Biochemist: The target is a Chloroflexota protein containing a uroporphyrinogen decarboxylase domain: MISPTIFENFVAPYDADLIAAAHEAGQRIVYHTCGGMMPILETIAAMQPDAMETFTPKAMGGDVRLAEAKRRIGDKVCMIGSFDQFHNFMNCSEADTRAAVRRAFADAGEGGGFILSPSDHFFDADPTLIAAFADEARACVYN

The starting nanobody is: QVQLQESGGGLVQAGGSLRLSCAASGNISSIYIMGWYRQAPGKEREFVAAINNKDLTFYADSVKGRFTISRDNAKNTVYLQMNSLKPEDTAVYYCASYGRPYWGQGTQVTVSS

Backbone model:
């Protein structure tokens, strides 16, 4: 996990300049960070990328509490990711996969600006669980 | 070649107020974000507030509703109005810019109970 001090001194200055340059060129940009996101959420959001990813949950080695992240920056930047595909695309029930989708929607769906996505690459997955993920996501509607 | 100069720190009683200033000088045309970070003894530096070139403002949860960041473009100065100060706000406060990676030298804020 990168410390906030290291991020602020060595990473953020260059990334802010890159985001501004992309916008001056008429491009949209998605900001990806590896390691811990929670201490640096607002620093990233202030750079005004068009979206942030991947909001990796603790079960996959990240630090993200999705509902807290949504509360802190969700009205400022689009959020992409959060889904634990390692534990919910294999070796679990379809009901487990669908519950994980509903939990993500409950945590980050309100107000829009959230794209549910796997948090990392995956090579092994049960196709029926991938289908259940997609089907449940289509059924998640904010009231 | 940007210089950031903080001022306005000091000693204040809990519940009191301070206003920090950060004046930018030099070649500032590529600075997109100005902000405040703080570091208490034995802790990592943490985000406090930022304002970007579109006047969008960002605050850490711990200061929302108590601190206000603002900018005066004619003076190239960013302000942090700190109200309802608490002992846990005690820290060295650093002004920072992004776009060009400059930091001020810091100003001490001490809140006594």
């Amino acid at each position: 996990m990168i410390s906030p001090t290291i991020f602020e001194n060595f990473v953020a200055p260059y990334d802010a300049d890159l985001i501004a340059a992309a916008h001056e060129a008429g491009q949209r940009i998605v900001y990806h960070t590896c390691g811990g996101m929670m201490p640096i959420l607002e620093t990233i959001a202030a750079m005004q990328p068009d979206a942030m990813e991947t909001f990796t949950p603790k079960a996959m080695g990240g630090d993200v509490r999705l509902a807290e992240a949504k509360r802190r920056i969700g009205d400022k930047v689009c959020m992409i990711g959060s889904f634990d595909q390692f534990h919910n695309f294999m070796n679990c029930s379809e009901a487990d996969t669908r519950a994980a989708v509903r939990r993500a929607f409950a945590d980050a769906g309100e107000g829009g600006g959230f794209i549910l996505s796997p948090s990392d690459h995956f090579f092994d997955a049960d196709p029926t669980l991938i289908a259940a993920f997609a089907d449940e996501a289509r059924a998640c509607v904010y009231n | 070649q940007v210089q950031l100069q903080e001022s306005g720190g000091g000693l204040v009683q809990a519940g009191g107020s301070l206003r920090l200033s950060c004046a930018a000088s030099g070649n500032i045309s590529s600075i997109y974000i100005m902000g405040w970070y703080r570091q208490a003894p034995g802790k990592e530096r943490e985000f406090v507030a930022a304002i970007n070139n579109k006047d969008l403002t960002f605050y850490a949860d711990s200061v929302k509703g108590r601190f206000t960041i603002s900018r005066d473009n004619a003076k190239n100065t960013v302000y942090l109005q700190m109200n309802s100060l608490k002992p846990e706000d005690t820290a060295v406060y650093y002004c920072a810019s992004y776009g060009r990676p400059y930091w001020g030298q810091g100003t001490q804020v001490t809140v006594s109970s």

Where does it sit?

Structural biologist: On a mostly helical surface. Its CDR1 and CDR3 cover target A12, P13, A20, A46 and M47, CDR2 reaches the loop residues Q48 and K76, and the framework meets E8, N9, E42, T43, R71 and R72. Numbering is sequential along each chain, not an antibody scheme. Every structure and every verdict on binding here comes from prediction, not measurement.

Biochemist: With that nanobody as the reference, what does N52L/Y98H do?

Structural biologist: Binder N52, in CDR2, grazes target A46 and Q48, while Y98, in CDR3, rests on A12 and P13. The design is a predicted loss, with no reliable pose. Histidine may be too polar for that nonpolar patch, though either swap could be responsible.

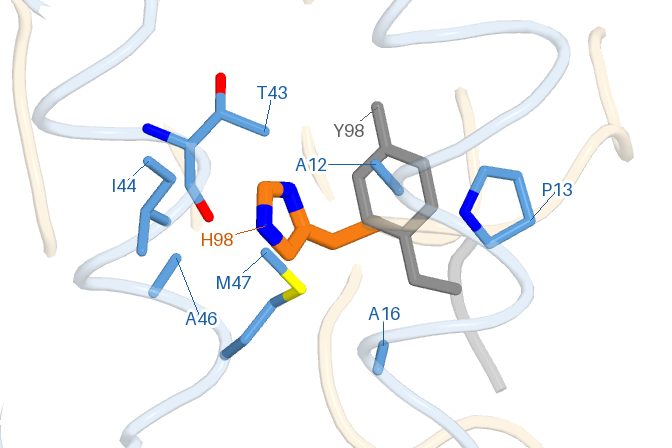
Y98H near target A12, P13 and T43, on the earlier pose, with the old side chain gray, the new one orange and target residues blue. Here and below, any dashes link polar atoms that lie close in one sampled model; the description keeps to bonds found in a majority of the models.

Biochemist: And F58V/Y98L?

Structural biologist: Besides replacing Y98, this changes CDR2's F58, which spans target A45, A46, Q48 and K76. It comes out behind in the prediction and cannot be placed confidently. Smaller side chains probably cover less surface than the two rings.

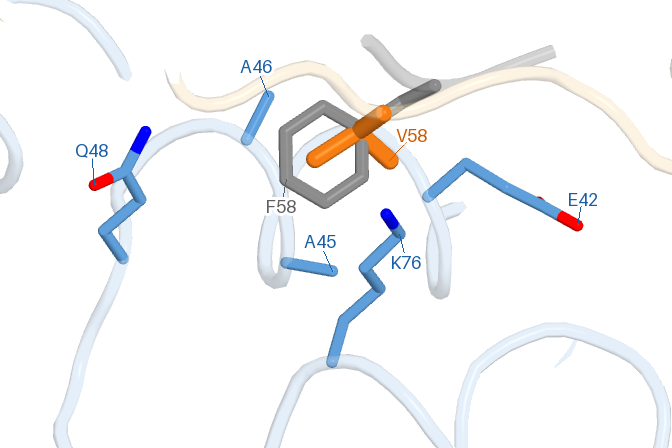
F58V near target A45, A46, Q48 and K76.

Biochemist: What about G99S/P101I in CDR3?

Structural biologist: Binder G99 skims target P13, A16 and D17, and P101 leans on P13. The pair is predicted to destabilize the complex, leaving the pose uncertain. Glycine and proline have unusual backbone preferences, so the loop's shape may suffer.

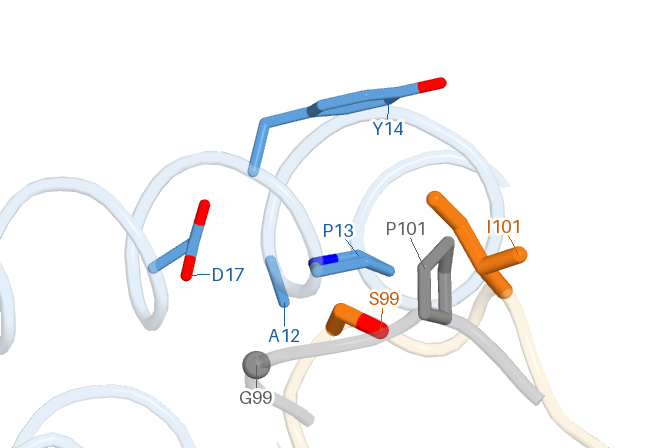
G99S/P101I near target P13, Y14 and D17, on the earlier pose.

Biochemist: How does Y32N/Y98F fare?

Structural biologist: Binder Y32, in CDR1, lies against target A20, and Y98 against A12 and P13. The prediction is essentially unchanged, so the reference stays. N32 only brushes A20, and F98 settles on T43. Neither tyrosine seems indispensable, unless opposing effects cancel.

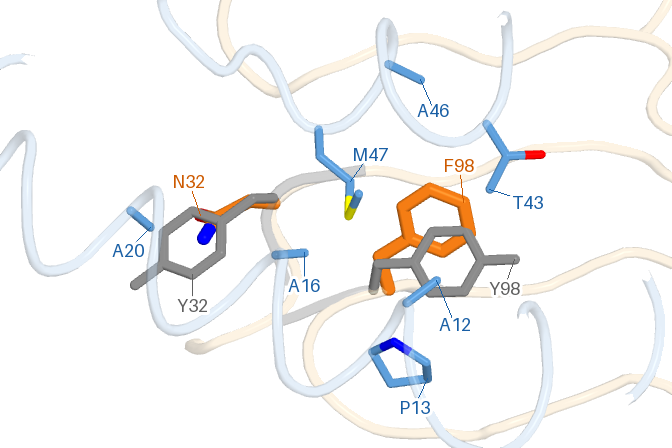
Y32N/Y98F near target A12, P13, A20 and T43.

Biochemist: And Y32E/L56M?

Structural biologist: Y32 meets target A20, and L56, in CDR2, meets Q48. This is a predicted gain and becomes the reference. E32 keeps the A20 contact, while M56 reaches both Q48 and K76, although binder F58 lets go of Q48. Methionine's flexible reach may suit those long side chains, but the swaps share the credit.

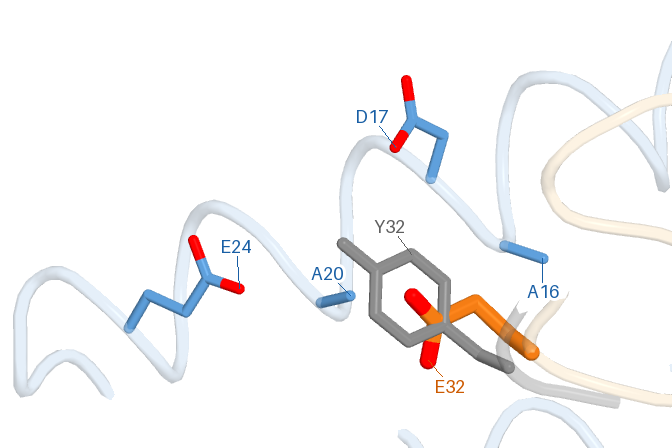
Y32E near target A16, D17, A20 and E24.

Biochemist: From there, what does I33Y/M56T do?

Structural biologist: CDR1's I33 nestles against target A46 and M47, and M56 covers Q48 and K76. The design falls far behind in the prediction, without a dependable pose. Tyrosine may crowd a spot that fits isoleucine, and threonine lacks methionine's reach.

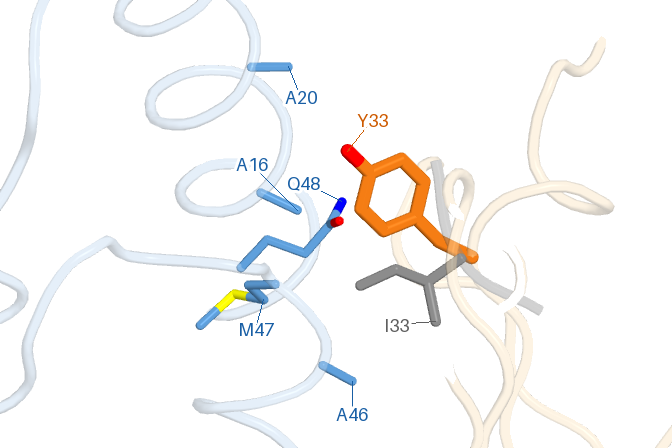
I33Y near target A46, M47 and Q48.

Biochemist: What about T57A/F58I?

Structural biologist: Binder T57 makes a backbone hydrogen bond to target K76, and F58 lies over A45, A46 and K76. The result is a large predicted loss with no settled placement. Alanine could keep a backbone bond, so I suspect the missing ring, though that remains an inference.

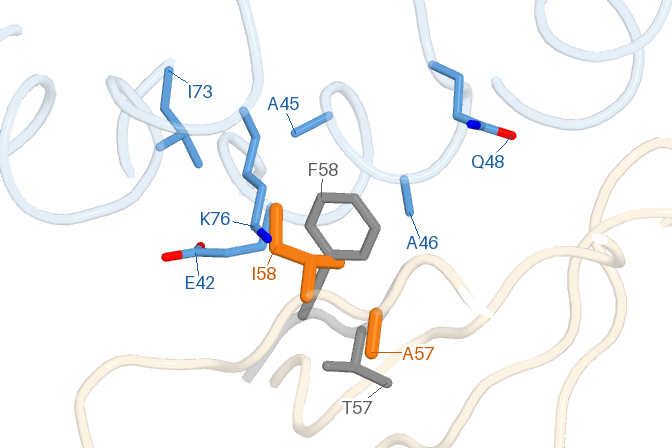
T57A/F58I near target A45, A46 and K76.

Biochemist: And A50M/P101V?

Structural biologist: A50, in CDR2, scarcely reaches target A46, and P101 sits on P13. The design comes out behind in the prediction, and the pose shifts. M50 contacts target E42 and T43, V101 touches N9 and bonds to it through the backbone, and F58 adds E42 and I73. However, binder E32 leaves A20, and framework Y37 loses both E8 and its hydrogen bond to T43. Extra bulk at 50 may push the nanobody off its seat.

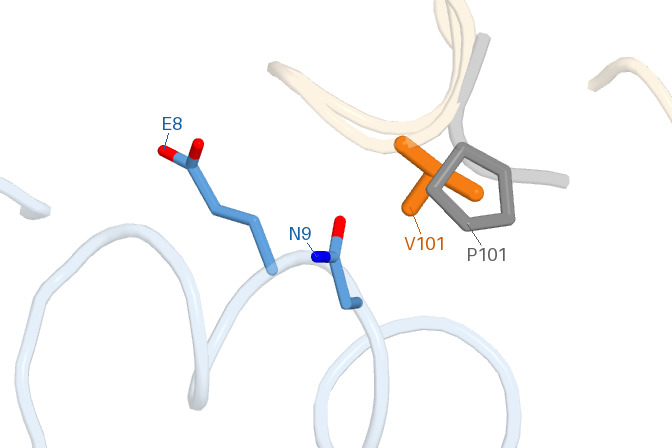
P101V near target E8 and N9, with the old binder laid onto the new pose.

Biochemist: How about Y98F/G99D?

Structural biologist: Y98 contacts target A12 and P13, while G99 sits just off P13, A16 and D17. The pair is predicted to destabilize the complex greatly, and no clear pose emerges. Since F98 appears in the earlier neutral design, suspicion falls on the aspartate, whose charge could repel target D17.

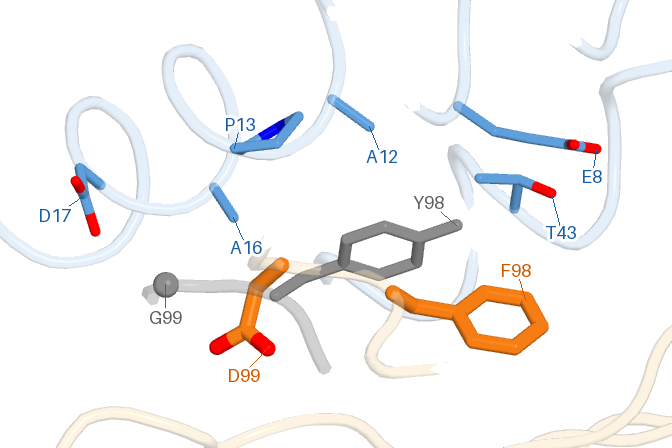
Y98F/G99D near target A12, P13, A16 and D17.

Biochemist: And N52K/Y98N?

Structural biologist: In this reference, N52 hydrogen-bonds to the backbone of target A46, and Y98 covers A12 and P13. The predicted loss is large and the placement unresolved. Lysine may be too long to reproduce that bond, and asparagine offers the nonpolar patch little.

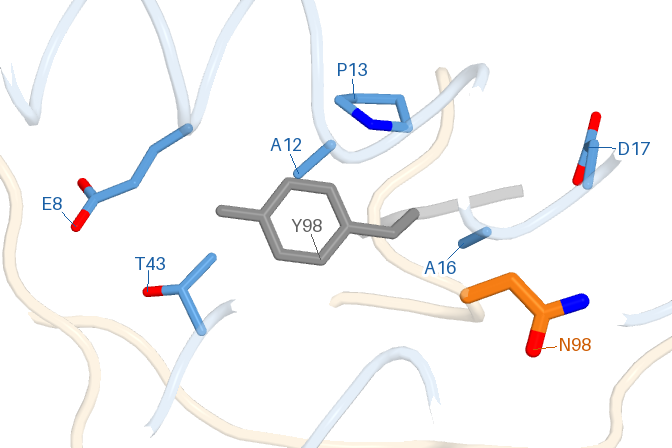
Y98N near target A12, P13 and T43.

Biochemist: What does M56L/Y59R give?

Structural biologist: M56 touches target Q48 and K76, while CDR2's Y59 has only a glancing contact with E42. It comes out far behind in the prediction, with no trustworthy pose. The contacts don't explain so large a drop.

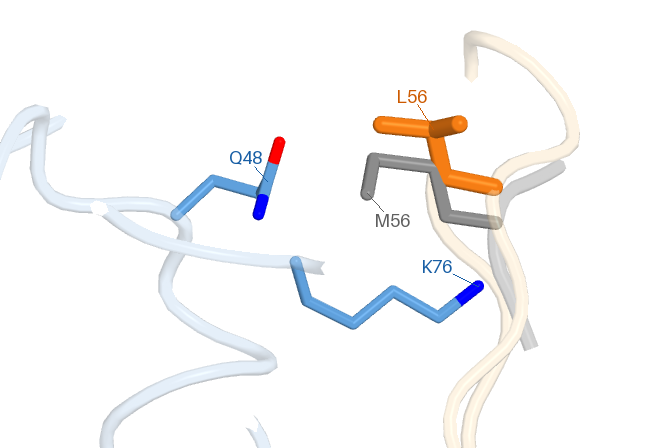
M56L near target Q48 and K76.

Biochemist: And M56L/P101I?

Structural biologist: M56 again starts on target Q48 and K76, and P101 on P13. This is a predicted loss. L56 keeps only Q48, I101 touches N9 and P13, and binder Y98 slides from P13 to T43. Leucine's shorter reach and a rearranged CDR3 could both contribute.

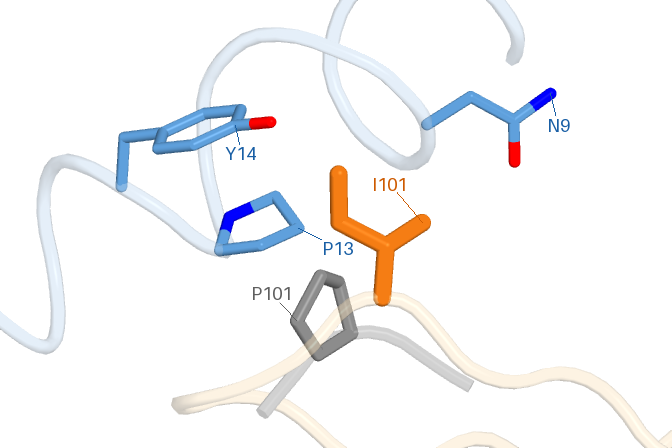
P101I near target N9, P13 and Y14.

Biochemist: What about A50L/G99M?

Structural biologist: Both small residues make only faint contacts, A50 with target A46, and G99 with P13, A16 and D17. The design is predicted to destabilize the complex. L50 reaches E42, M99 reaches A16, and F58 picks up E42 and I73. Binder Y37 trades its T43 hydrogen bond for one to E8, E32 loses A20, and Y98 loses A12. As with methionine at 50, added bulk seems to displace existing contacts.

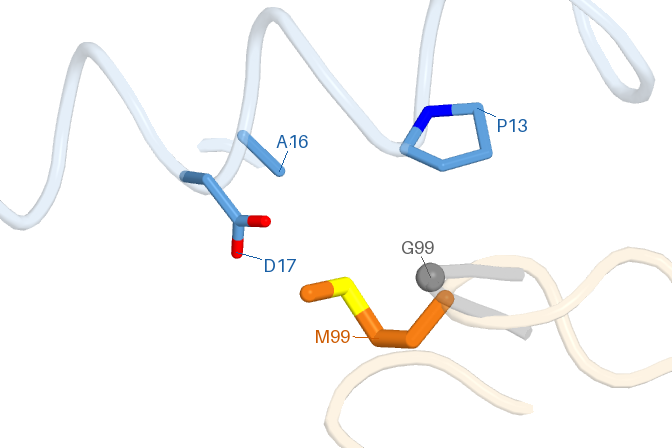
G99M near target P13, A16 and D17, with the old binder laid onto the new pose.

Biochemist: And F58W/P101E?

Structural biologist: F58 rests on target A45, A46 and K76, and P101 on P13. A large predicted loss follows, and the binder finds no definite position. Tryptophan may be oversized, while glutamate brings charge to a nonpolar contact.

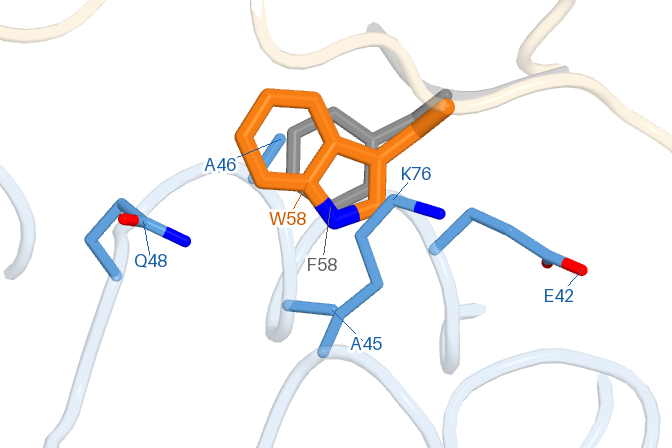
F58W near target A45, A46 and K76.

Biochemist: How does E32Y/M56I do?

Structural biologist: E32 lies on target A20, and M56 on Q48 and K76. The design comes out behind in the prediction, its pose in doubt. Tyrosine at 32 is compatible with the starting pose, so branched isoleucine at 56 may be the poorer fit.

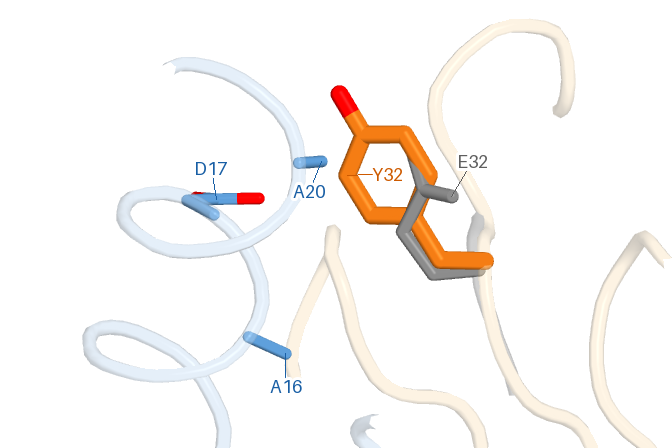
E32Y near target A16, D17 and A20.

Biochemist: And N52L/M56L?

Structural biologist: N52 bonds to the target's A46 backbone, and M56 spans Q48 and K76. These swaps are predicted to destabilize the complex severely, with no credible pose. Leucine's side chain cannot make that hydrogen bond, and at 56 it probably falls short of K76.

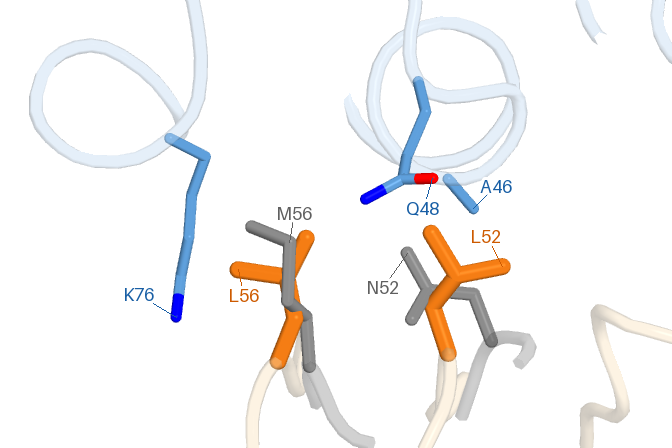
N52L/M56L near target A46, Q48 and K76.

Biochemist: What about Y98F/Y102W?

Structural biologist: Y98 sits on target A12 and P13, whereas Y102, also in CDR3, has no consistent partner. This comes out ahead in the prediction and becomes the reference. W102 covers A12, P13 and M47, and F98 moves to A46. Binder R100 gains P13 and Y14, and F58 regains Q48, while the E32–A20, I33–A46 and P101–P13 contacts lapse. The larger ring may fill the nonpolar patch better, though neither swap is isolated.

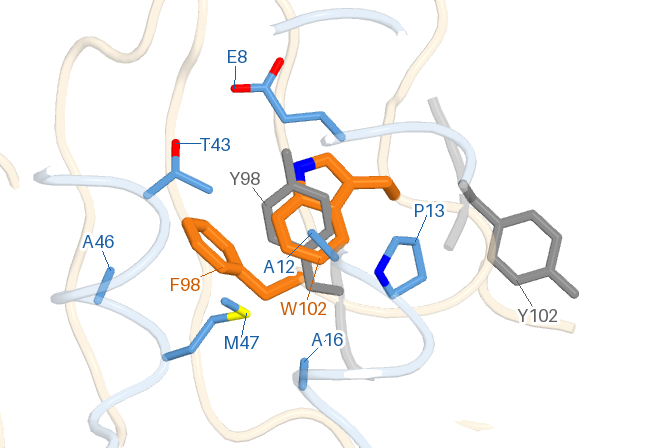
Y98F/Y102W near target A12, P13, A46 and M47.

Biochemist: And E32V/R100V?

Structural biologist: E32 now hardly meets target A20, while CDR3's R100 lies on P13 and Y14 and forms a salt bridge with D17. The design is predicted to stabilize the complex and becomes the reference. V32 touches A16, and V100 has no lasting contact. Binder I33 recovers A46, and framework R45 gains a salt bridge to E8 and a hydrogen bond to N9. The binder's E44–T5, F58–Q48 and F98–A46 contacts disappear. Removing an acid near target D17 may help, as may a reseated framework.

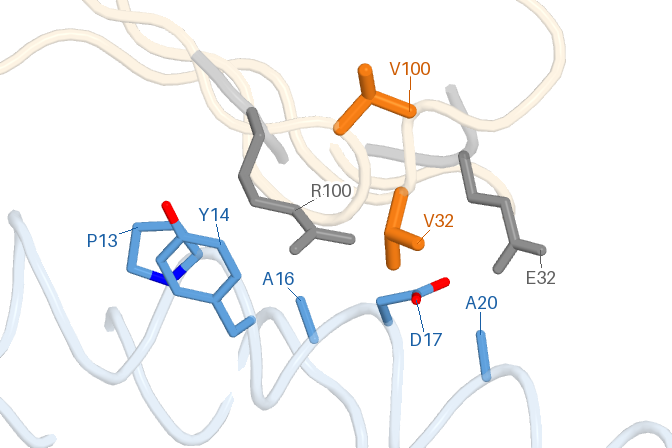
E32V/R100V near target P13, A16, D17 and A20.

Biochemist: Which design is best overall?

Structural biologist: That one, carrying Y32V/L56M/Y98F/R100V/Y102W. It is far ahead of the start in the prediction, with a confidently modelled interface: QVQLQESGGGLVQAGGSLRLSCAASGNISSIVIMGWYRQAPGKEREFVAAINNKDMTFYADSVKGRFTISRDNAKNTVYLQMNSLKPEDTAVYYCASFGVPWWGQGTQVTVSS

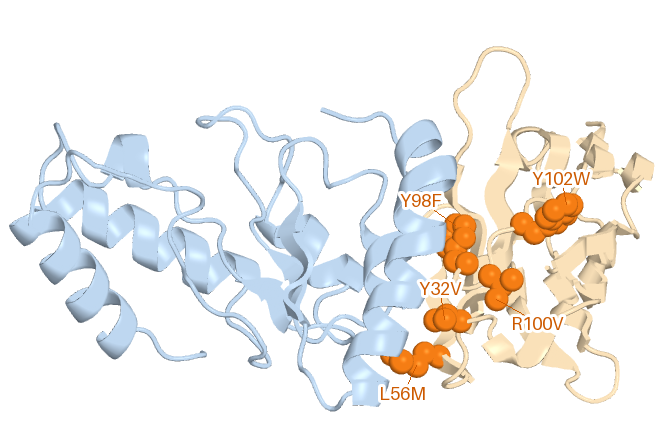
The whole final complex, target pale blue and binder pale orange, with side chains that differ from the start as orange spheres.

Biochemist: So what does this target want?

Structural biologist: The predictions favor nonpolar cover for its alanine-rich helices: binder V32 on target A16, I33 on A46 and M47, F58 on A45, A46 and K76, F98 on A12, P13 and T43, and P101 on P13 and Y14. W102 accompanies a gain but is not among the final contacts, so its role is uncertain. Flexible M56 spans Q48 and K76, while N52 bonds to the A46 backbone and T57's backbone to K76. The framework matters too, with Y37 on E8 and T43, F47 on E42, W103 on E8, and salt bridges from R45 to E8 and D61 to R71.

Because the swaps come in pairs, single-position lessons are inferences. Still, the predictions favor keeping 50 and 99 small, phenylalanine at 58 and 98, and proline at 101. They disfavor tyrosine at 33, leucine or lysine at 52, branched residues at 56, and acids at 99 or 101.